# Mutating an antibody Fv against a Thermoplasmata peroxidase

The target is a peroxidase from Thermoplasmata, or possibly one domain of it: MIKDYRSVELPERLKAMISYAFELTKTPWEMKEEDVFSLKNTGFSDADILAINLIISYFNFVNRIALGLGVEFTGDEVTGYRY

The starting antibody has these heavy and light variable domains: VH: DVQLQESGPSLVKPSQTLSLTCSVTGDSVTNGNWSWIRKFPGNRLEYMGYVDYDGNIYYNPSLKSRISITRDTSKNQYYLDLNSVTTEDTATYYCANNLYGYWGQGTLVTVSA VL: DIVLTQSPATLSVTPGNSVSLSCRASQSIKDFLHWYQQKSHESPRLLIKFAEFLESGIPSRFSGSGSGTDFTLSINSVETEDFGMYFCQQNYGRYFTFGGGTKLEIK

The predicted pose of the binder on its target:
């Protein structure tokens, strides 16, 4: 049975996920095979790690779009962009 | 609860293959890393290899040419084969699960003519 | 190949005193370092995982610290049941290794 990463209660697994997320977000070009295996070694399957990676990448994708376009929503501006 | 039990011969002749079985109860061999570890005379421990959640197998590079680890999920067992043994392979062999800190009781294997 | 060097090789202590055991890695293993105790004729027992997390059922007099290359196992007020071998083990990456061990013995 493969555990859902969101059901993980162990602090070492959470710490490993957060460290992985930080590296993938800030310095993705510095990711090593060892970082993936180390995440696996806290109890994640390959499927779990793919799911974790996709979630992190989705948030990075959205954030980079918003920041790169200067998109901001305000209460009175329906179609406007604010740099 | 989770129990691990090593089984196999206690005496193996040089140049033969050492074959051990780890029988697991209380959890599935697909849940976590399942390892083989040996303790030499003189209290030195060596991590021999393991099988992960997905069935991938990783060997200590120093043993790579001689070691084979396999598992049978239908029997809930995993196995160690160590080829071409010498007297230097005399040790107590343990199966273990890293995630839960569970260890078998260990089995002493002596390699002697 | 990641080498774990434990020191001292032997540590003599009077029960009631506190001790620290050292494990040093040949390269950074972040916090992927675990501590085991092994008494004569017994299987190893996990004490500390991921440098600092005390395993369930282990007395609170045991604690771990460190990251990167330098790690310490501390035993506050050693009890007679604590004597035996102590091993560090790393699982950074795909290849796992043990340290050479520290023997904790009565003074």

Residues are numbered sequentially along each chain, without an antibody numbering scheme. The site is largely helical, spanning target E12 to E23 and E33 to D46, with a loop at G43 to S45. The light chain faces target E12, K15 and E34 to N41, while heavy CDR-H2 meets target F37, K40, S45 and D46.

Every structure and binding outcome here comes from computation, and nothing is measured. Each round mutates the parent sequence, the best design so far, and is compared with it.

## Round 1: light F32I/N91G

Light F32I/N91G ranks worse and is dropped. Light I32 still touches target S38, and light G91 keeps the backbone hydrogen bond to target N41 but has no side chain to lie against it. Light Y92 and G93 also lose contact with S38, so the two smaller residues may leave this helix less well supported.

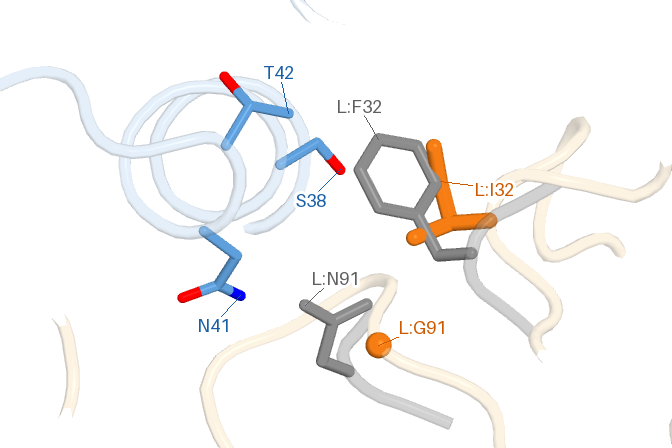
Light F32I/N91G beside target S38, N41 and T42, with old side chains gray, new ones orange and target residues blue. The close-ups each come from a single predicted structure, whose polar contacts are dashed; the discussion ignores those that don't recur across predictions.

## Round 2: heavy Y53V and light N91S

Heavy Y53V with light N91S is predicted to improve binding and becomes the parent sequence. Heavy V53 rests on target S45 as the tyrosine did, and light S91 keeps the backbone bond to target N41 while giving up the packing. Heavy D52 now lies against target K40, and heavy D54 forms a salt bridge with it. The smaller side chains may let CDR-H2 settle closer to this lysine.

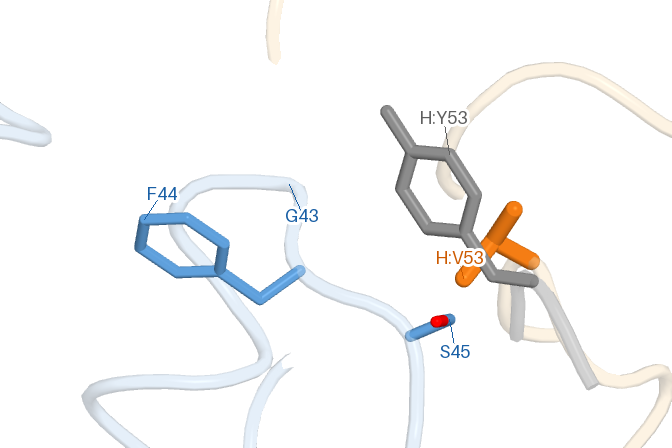
Heavy Y53V next to target G43, F44 and S45.

## Round 3: heavy D54E and light Y92L

With heavy D54E and light Y92L, the modelled interaction gets weaker, and the parent sequence stays. The longer heavy E54 still pairs with target K40 but leaves S45, and heavy N56 loses its hydrogen bond to target D46. Light L92 retains target E34 but lacks the tyrosine's contact with S38 and hydrogen bond to D35. Either mutation could be responsible.

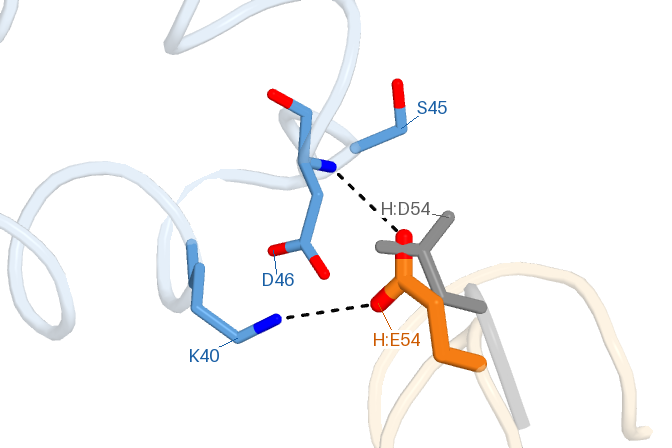
Heavy D54E among target K40, S45 and D46.

## Round 4: heavy G32N and light F53T

Heavy G32N with light F53T ranks better, and both are carried forward. Heavy N32 grazes target R13 where glycine made no lasting contact, while light T53 gives up the phenylalanine's packing on target P11, E12 and K15.

The antibody also shifts on the target. Heavy N33 gains a hydrogen bond to the backbone of target K40 and heavy Y58 settles against that residue, while the salt bridges from heavy D54 to K40 and light E52 to K15 disappear. The benefit may come from this new seating as a whole.

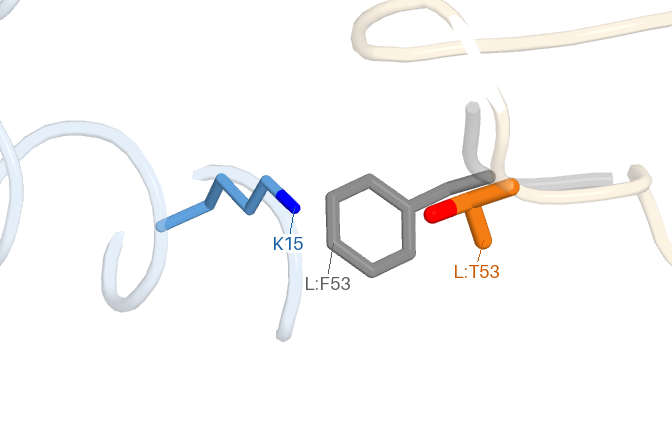
Light F53T near target K15, with the old binder laid onto the new pose.

## Round 5: heavy N98T and light I29V

Heavy N98T with light I29V leaves predicted binding about the same and is not kept. Neither position touches the target consistently, before or after. Heavy N31 and Y100 pick up hydrogen bonds to target R13, without evident benefit.

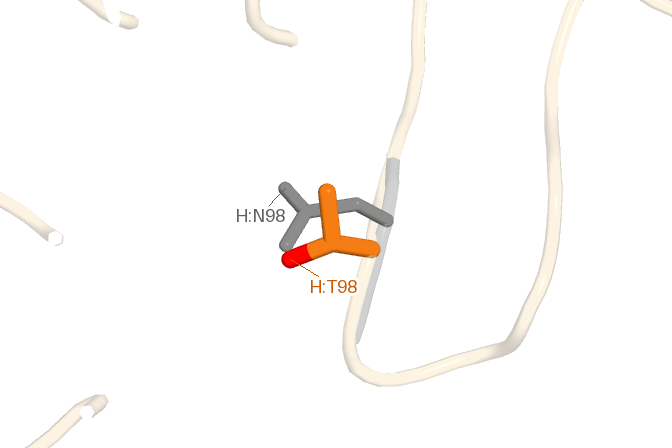
Heavy N98T, with no target residue close enough to be drawn.

## Round 6: heavy N33T and light Q27K

Heavy N33T with light Q27K is predicted to impair binding and is discarded. Heavy T33 bonds to the backbone of target N41 instead of K40, and heavy L99 comes away from target T42. Light K27 turns a glancing contact with target E34 into a salt bridge. An exposed ion pair competes with water, and it may not repay the disturbance on the heavy side.

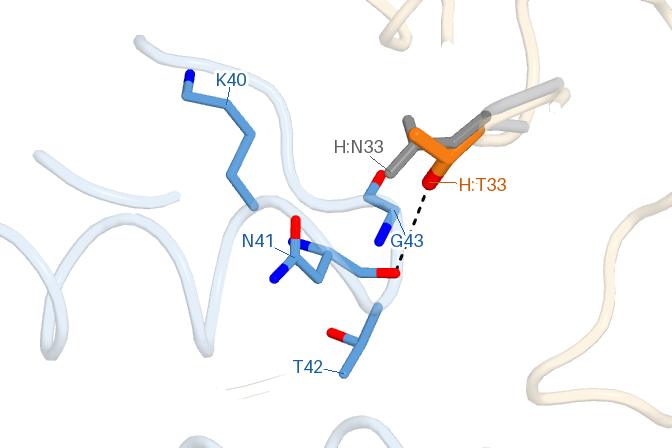
Heavy N33T facing target K40, N41, T42 and G43.

## Round 7: light E55V/R94E

Light E55V/R94E ranks level with the parent sequence, which is retained. Light V55 removes a negative charge near target E12. Light E94 gives up the arginine's salt bridge to target E33 but still leans on F37. Either the effects cancel or neither charge matters much.

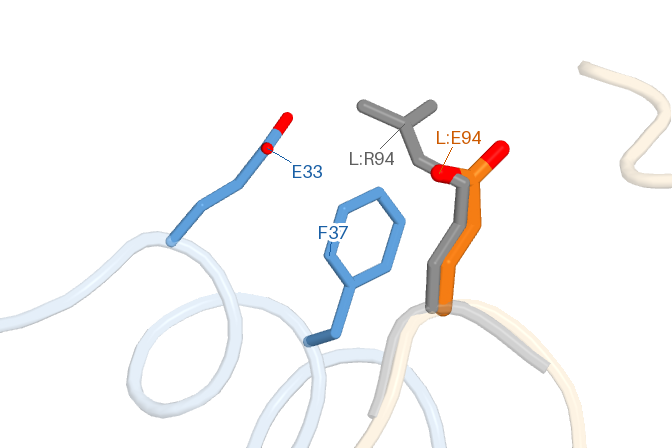
Light R94E beside target E33 and F37.

## Round 8: heavy Y58V and light G93M/F96N

Heavy Y58V with light G93M/F96N makes no clear difference to the modelled interaction and is set aside. Heavy V58 only brushes target F37, where tyrosine covered F37 and K40. Light M93 adds contact with target E34 and keeps the backbone bond to N41, while light N96 hydrogen-bonds to N41 in place of aromatic packing. Gains and losses may balance.

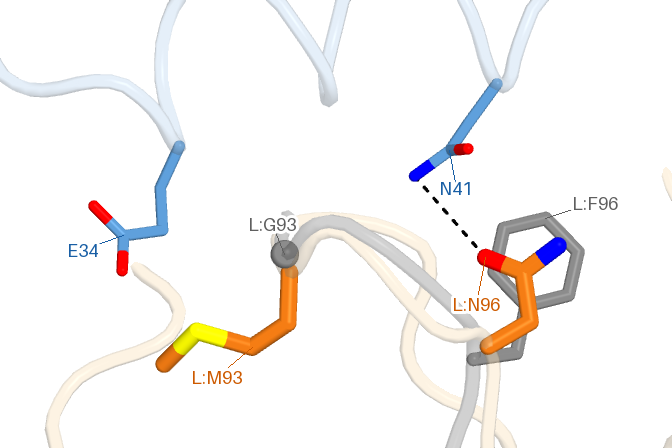
Light G93M/F96N with target E34 and N41.

## Round 9: heavy N56E and light R94E

The ranking holds steady for heavy N56E with light R94E, so the parent sequence stands. Heavy E56 loses the hydrogen bond to target D46, as might be expected between two acids. Light E94 again keeps target F37 and forfeits the E33 salt bridge. Neither polar link appears essential.

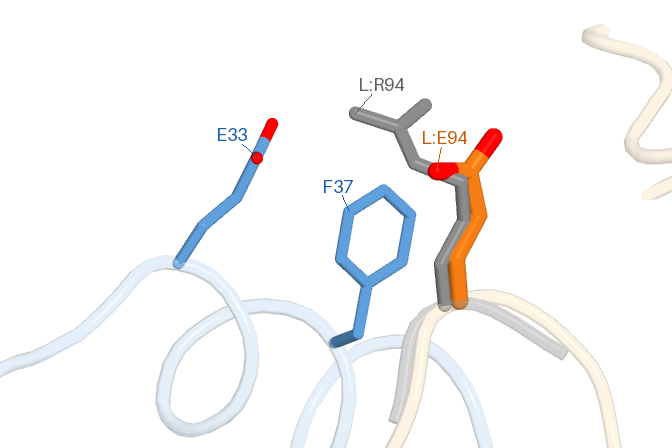
Light R94E and the neighboring target residues E33 and F37.

## Round 10: light F32H/R94Y

Light F32H/R94Y ranks far worse and is rejected. Light F32 spans target A16, S19 and S38, whereas the smaller, more polar histidine reaches only S38. Light Y94 keeps target F37 and loses the E33 salt bridge. Since that loss is tolerated in other rounds, suspicion falls on the missing phenylalanine, although a cost from the bulky tyrosine cannot be excluded.

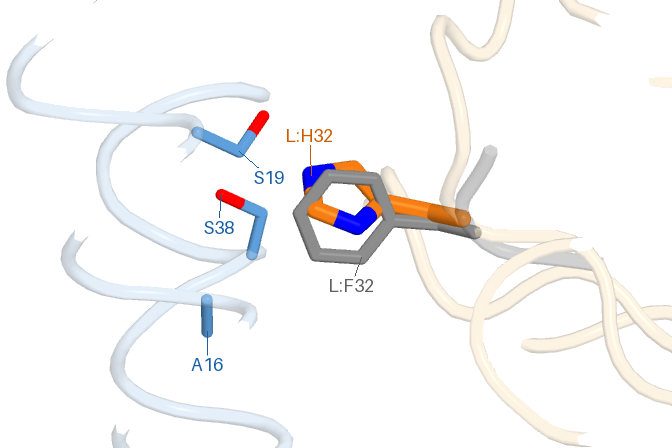
Light F32H opposite target A16, S19 and S38.

## Round 11: light Y92F/G93D

Light Y92F/G93D weakens the modelled interaction and goes no further. Without the hydroxyl, light F92 still lies on target E34 and S38 but no longer bonds to D35, and the backbone bond to S38 goes too. Light D93 keeps its backbone bond to target N41 but brings a carboxylate close to E34. Lost hydrogen bonds and charge repulsion could both contribute.

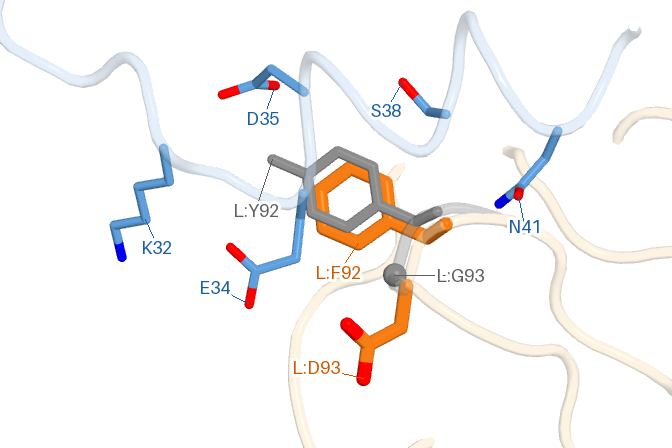
Light Y92F/G93D along target K32, E34, D35, S38 and N41.

## Round 12: light T53Y/S91N

Light T53Y/S91N ranks worse, and the parent sequence keeps its threonine and serine. Light Y53 adds packing on target K15 and light N91 regains it on target N41, while light Y92 loses its packing on target D35. The larger side chains may hinder the fit elsewhere, which would agree with rounds 2 and 4.

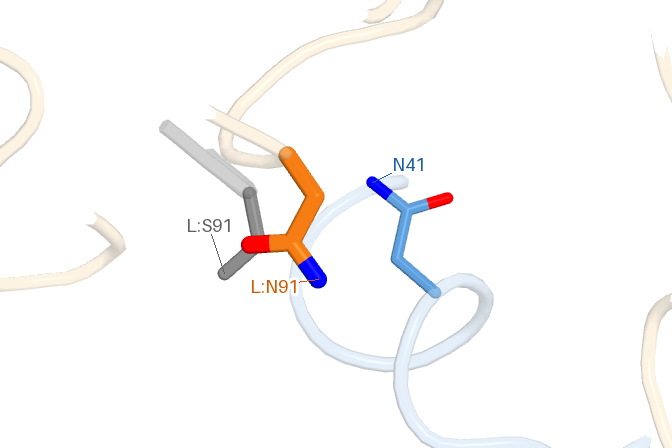
Light S91N against target N41.

## Round 13: heavy N56H and light Y92I

Predicted binding is impaired by heavy N56H with light Y92I, and neither is adopted. Heavy H56 keeps only a faint contact with target D46. Light I92 touches target E34 alone, losing the packing and hydrogen bonds at D35 and S38. Round 9 tolerates loss of the D46 bond, so the tyrosine's removal is the likelier cause.

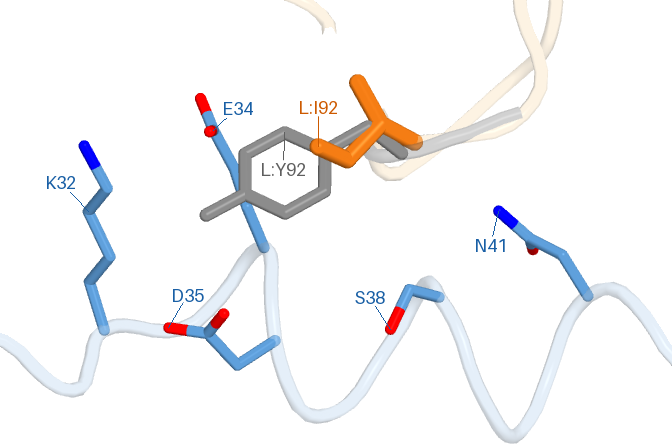
Light Y92I near target K32, E34, D35, S38 and N41.

## Round 14: heavy N56R and light R94E/F96P

Heavy N56R with light R94E/F96P ranks much like the parent sequence and does not replace it. Heavy R56 makes a salt bridge to target D46 but also approaches the positive K40, which may offset it. Light E94 holds target F37 without the E33 bridge, and light P96 loses the ring's contact with target N41.

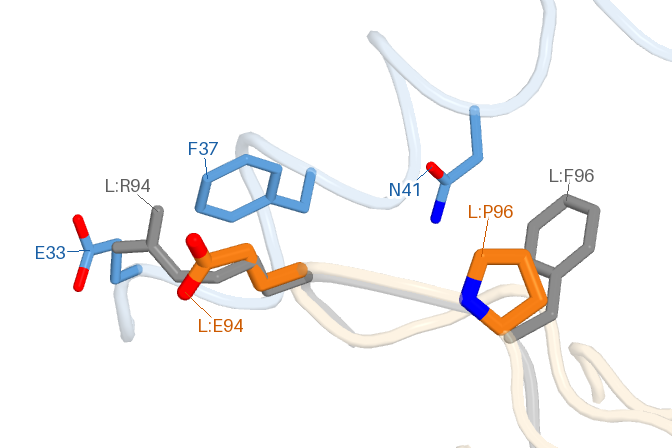
Light R94E/F96P with target E33, F37 and N41.

## Round 15: light R94E/Y95L/F96P

With light R94E/Y95L/F96P, the modelled interaction gets stronger, and this becomes the parent sequence. The contacts explain little of it. Light E94 stays on target F37 but sits near the like-charged E33, light P96 just grazes target N41, and position 95 has no lasting contact as either residue. Light Y92 does extend to target K32, perhaps because CDR-L3 is reshaped. Relative to round 14, this design both adds light Y95L and keeps heavy N56, so neither can take sole credit.

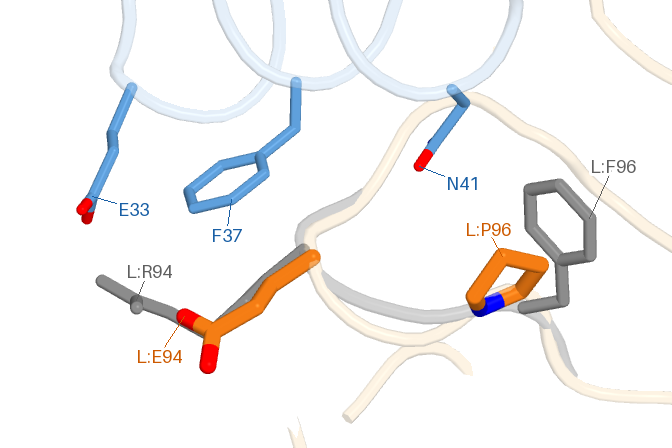
Light R94E/F96P across from target E33, F37 and N41.

## Round 16: heavy N31S and light L95I

Predicted binding is essentially unchanged by heavy N31S with light L95I, and the parent sequence remains. Heavy S31 only skims target R13, losing a backbone hydrogen bond that seems dispensable. Light I95, like the leucine, stays clear of the target.

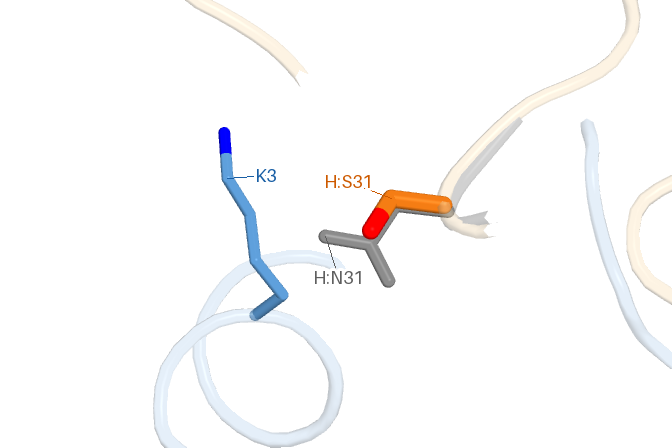
Heavy N31S near target K3.

## Round 17: light F50H/Y92I

Light F50H/Y92I ranks far worse and is not retained. Light H50 stays on target K15 but trades packing on E12 for a hydrogen bond. Light I92 again touches only target E34, giving up K32, D35 and S38. The drop exceeds that of round 13, hinting that the ring at light 50 also matters, though the parent sequences differ.

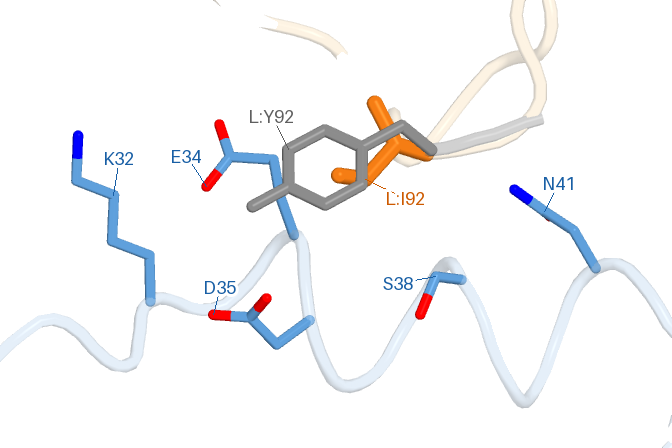
Light Y92I beside target K32, E34, D35, S38 and N41.

## The resulting design

The best design comes from round 15 and carries heavy G32N/Y53V and light F53T/N91S/R94E/Y95L/F96P: VH: DVQLQESGPSLVKPSQTLSLTCSVTGDSVTNNNWSWIRKFPGNRLEYMGYVDVDGNIYYNPSLKSRISITRDTSKNQYYLDLNSVTTEDTATYYCANNLYGYWGQGTLVTVSA VL: DIVLTQSPATLSVTPGNSVSLSCRASQSIKDFLHWYQQKSHESPRLLIKFAETLESGIPSRFSGSGSGTDFTLSINSVETEDFGMYFCQQSYGELPTFGGGTKLEIK

It ranks far better than the starting antibody, and its interface is predicted with confidence.

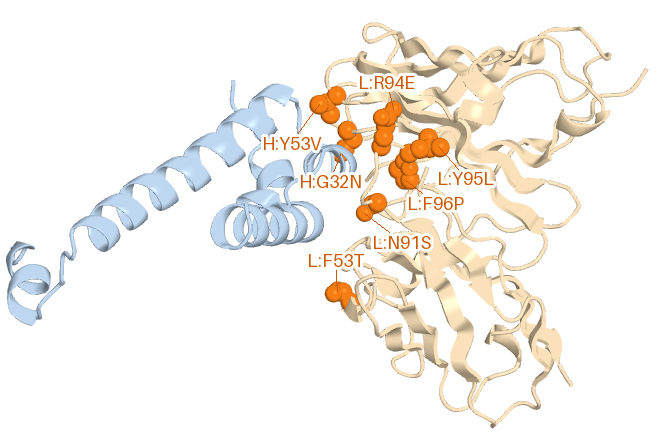
The whole final complex, with the target pale blue, the binder pale orange and side chains that differ from the start as orange spheres.

## What this target wants from a binder

Because mutations always come in groups, these preferences are inferences. The predictions most consistently favor two light-chain aromatics. Tyrosine at light 92 lies along target K32, E34, D35 and S38 and offers a hydroxyl to D35. Phenylalanine at light 32 covers target A16, S19 and S38. Every design replacing either ranks worse. Phenylalanine at light 50, over target E12 and K15, also seems worth keeping.

Around these, the predictions favor modest side chains: serine at light 91, threonine at light 53 and valine at heavy 53. Light 91 and 93 hold target N41 through backbone bonds. On the heavy side, the favored design has N32 at target R13, N33 and D52 at K40, the short D54 at S45 and D46, and L99 and Y100 on T42. Light K30, D31 and K49 complement target E23 and D35, K15, and E12 respectively, but are never varied.

Heavy 56 and light 94 to 96 appear more permissive, and added salt bridges bring no predicted gain in the combinations tried. The predictions argue against replacing the light-chain rings at 32, 50 and 92, enlarging light 53 and 91 together, and possibly placing an acid at light 93 beside target E34.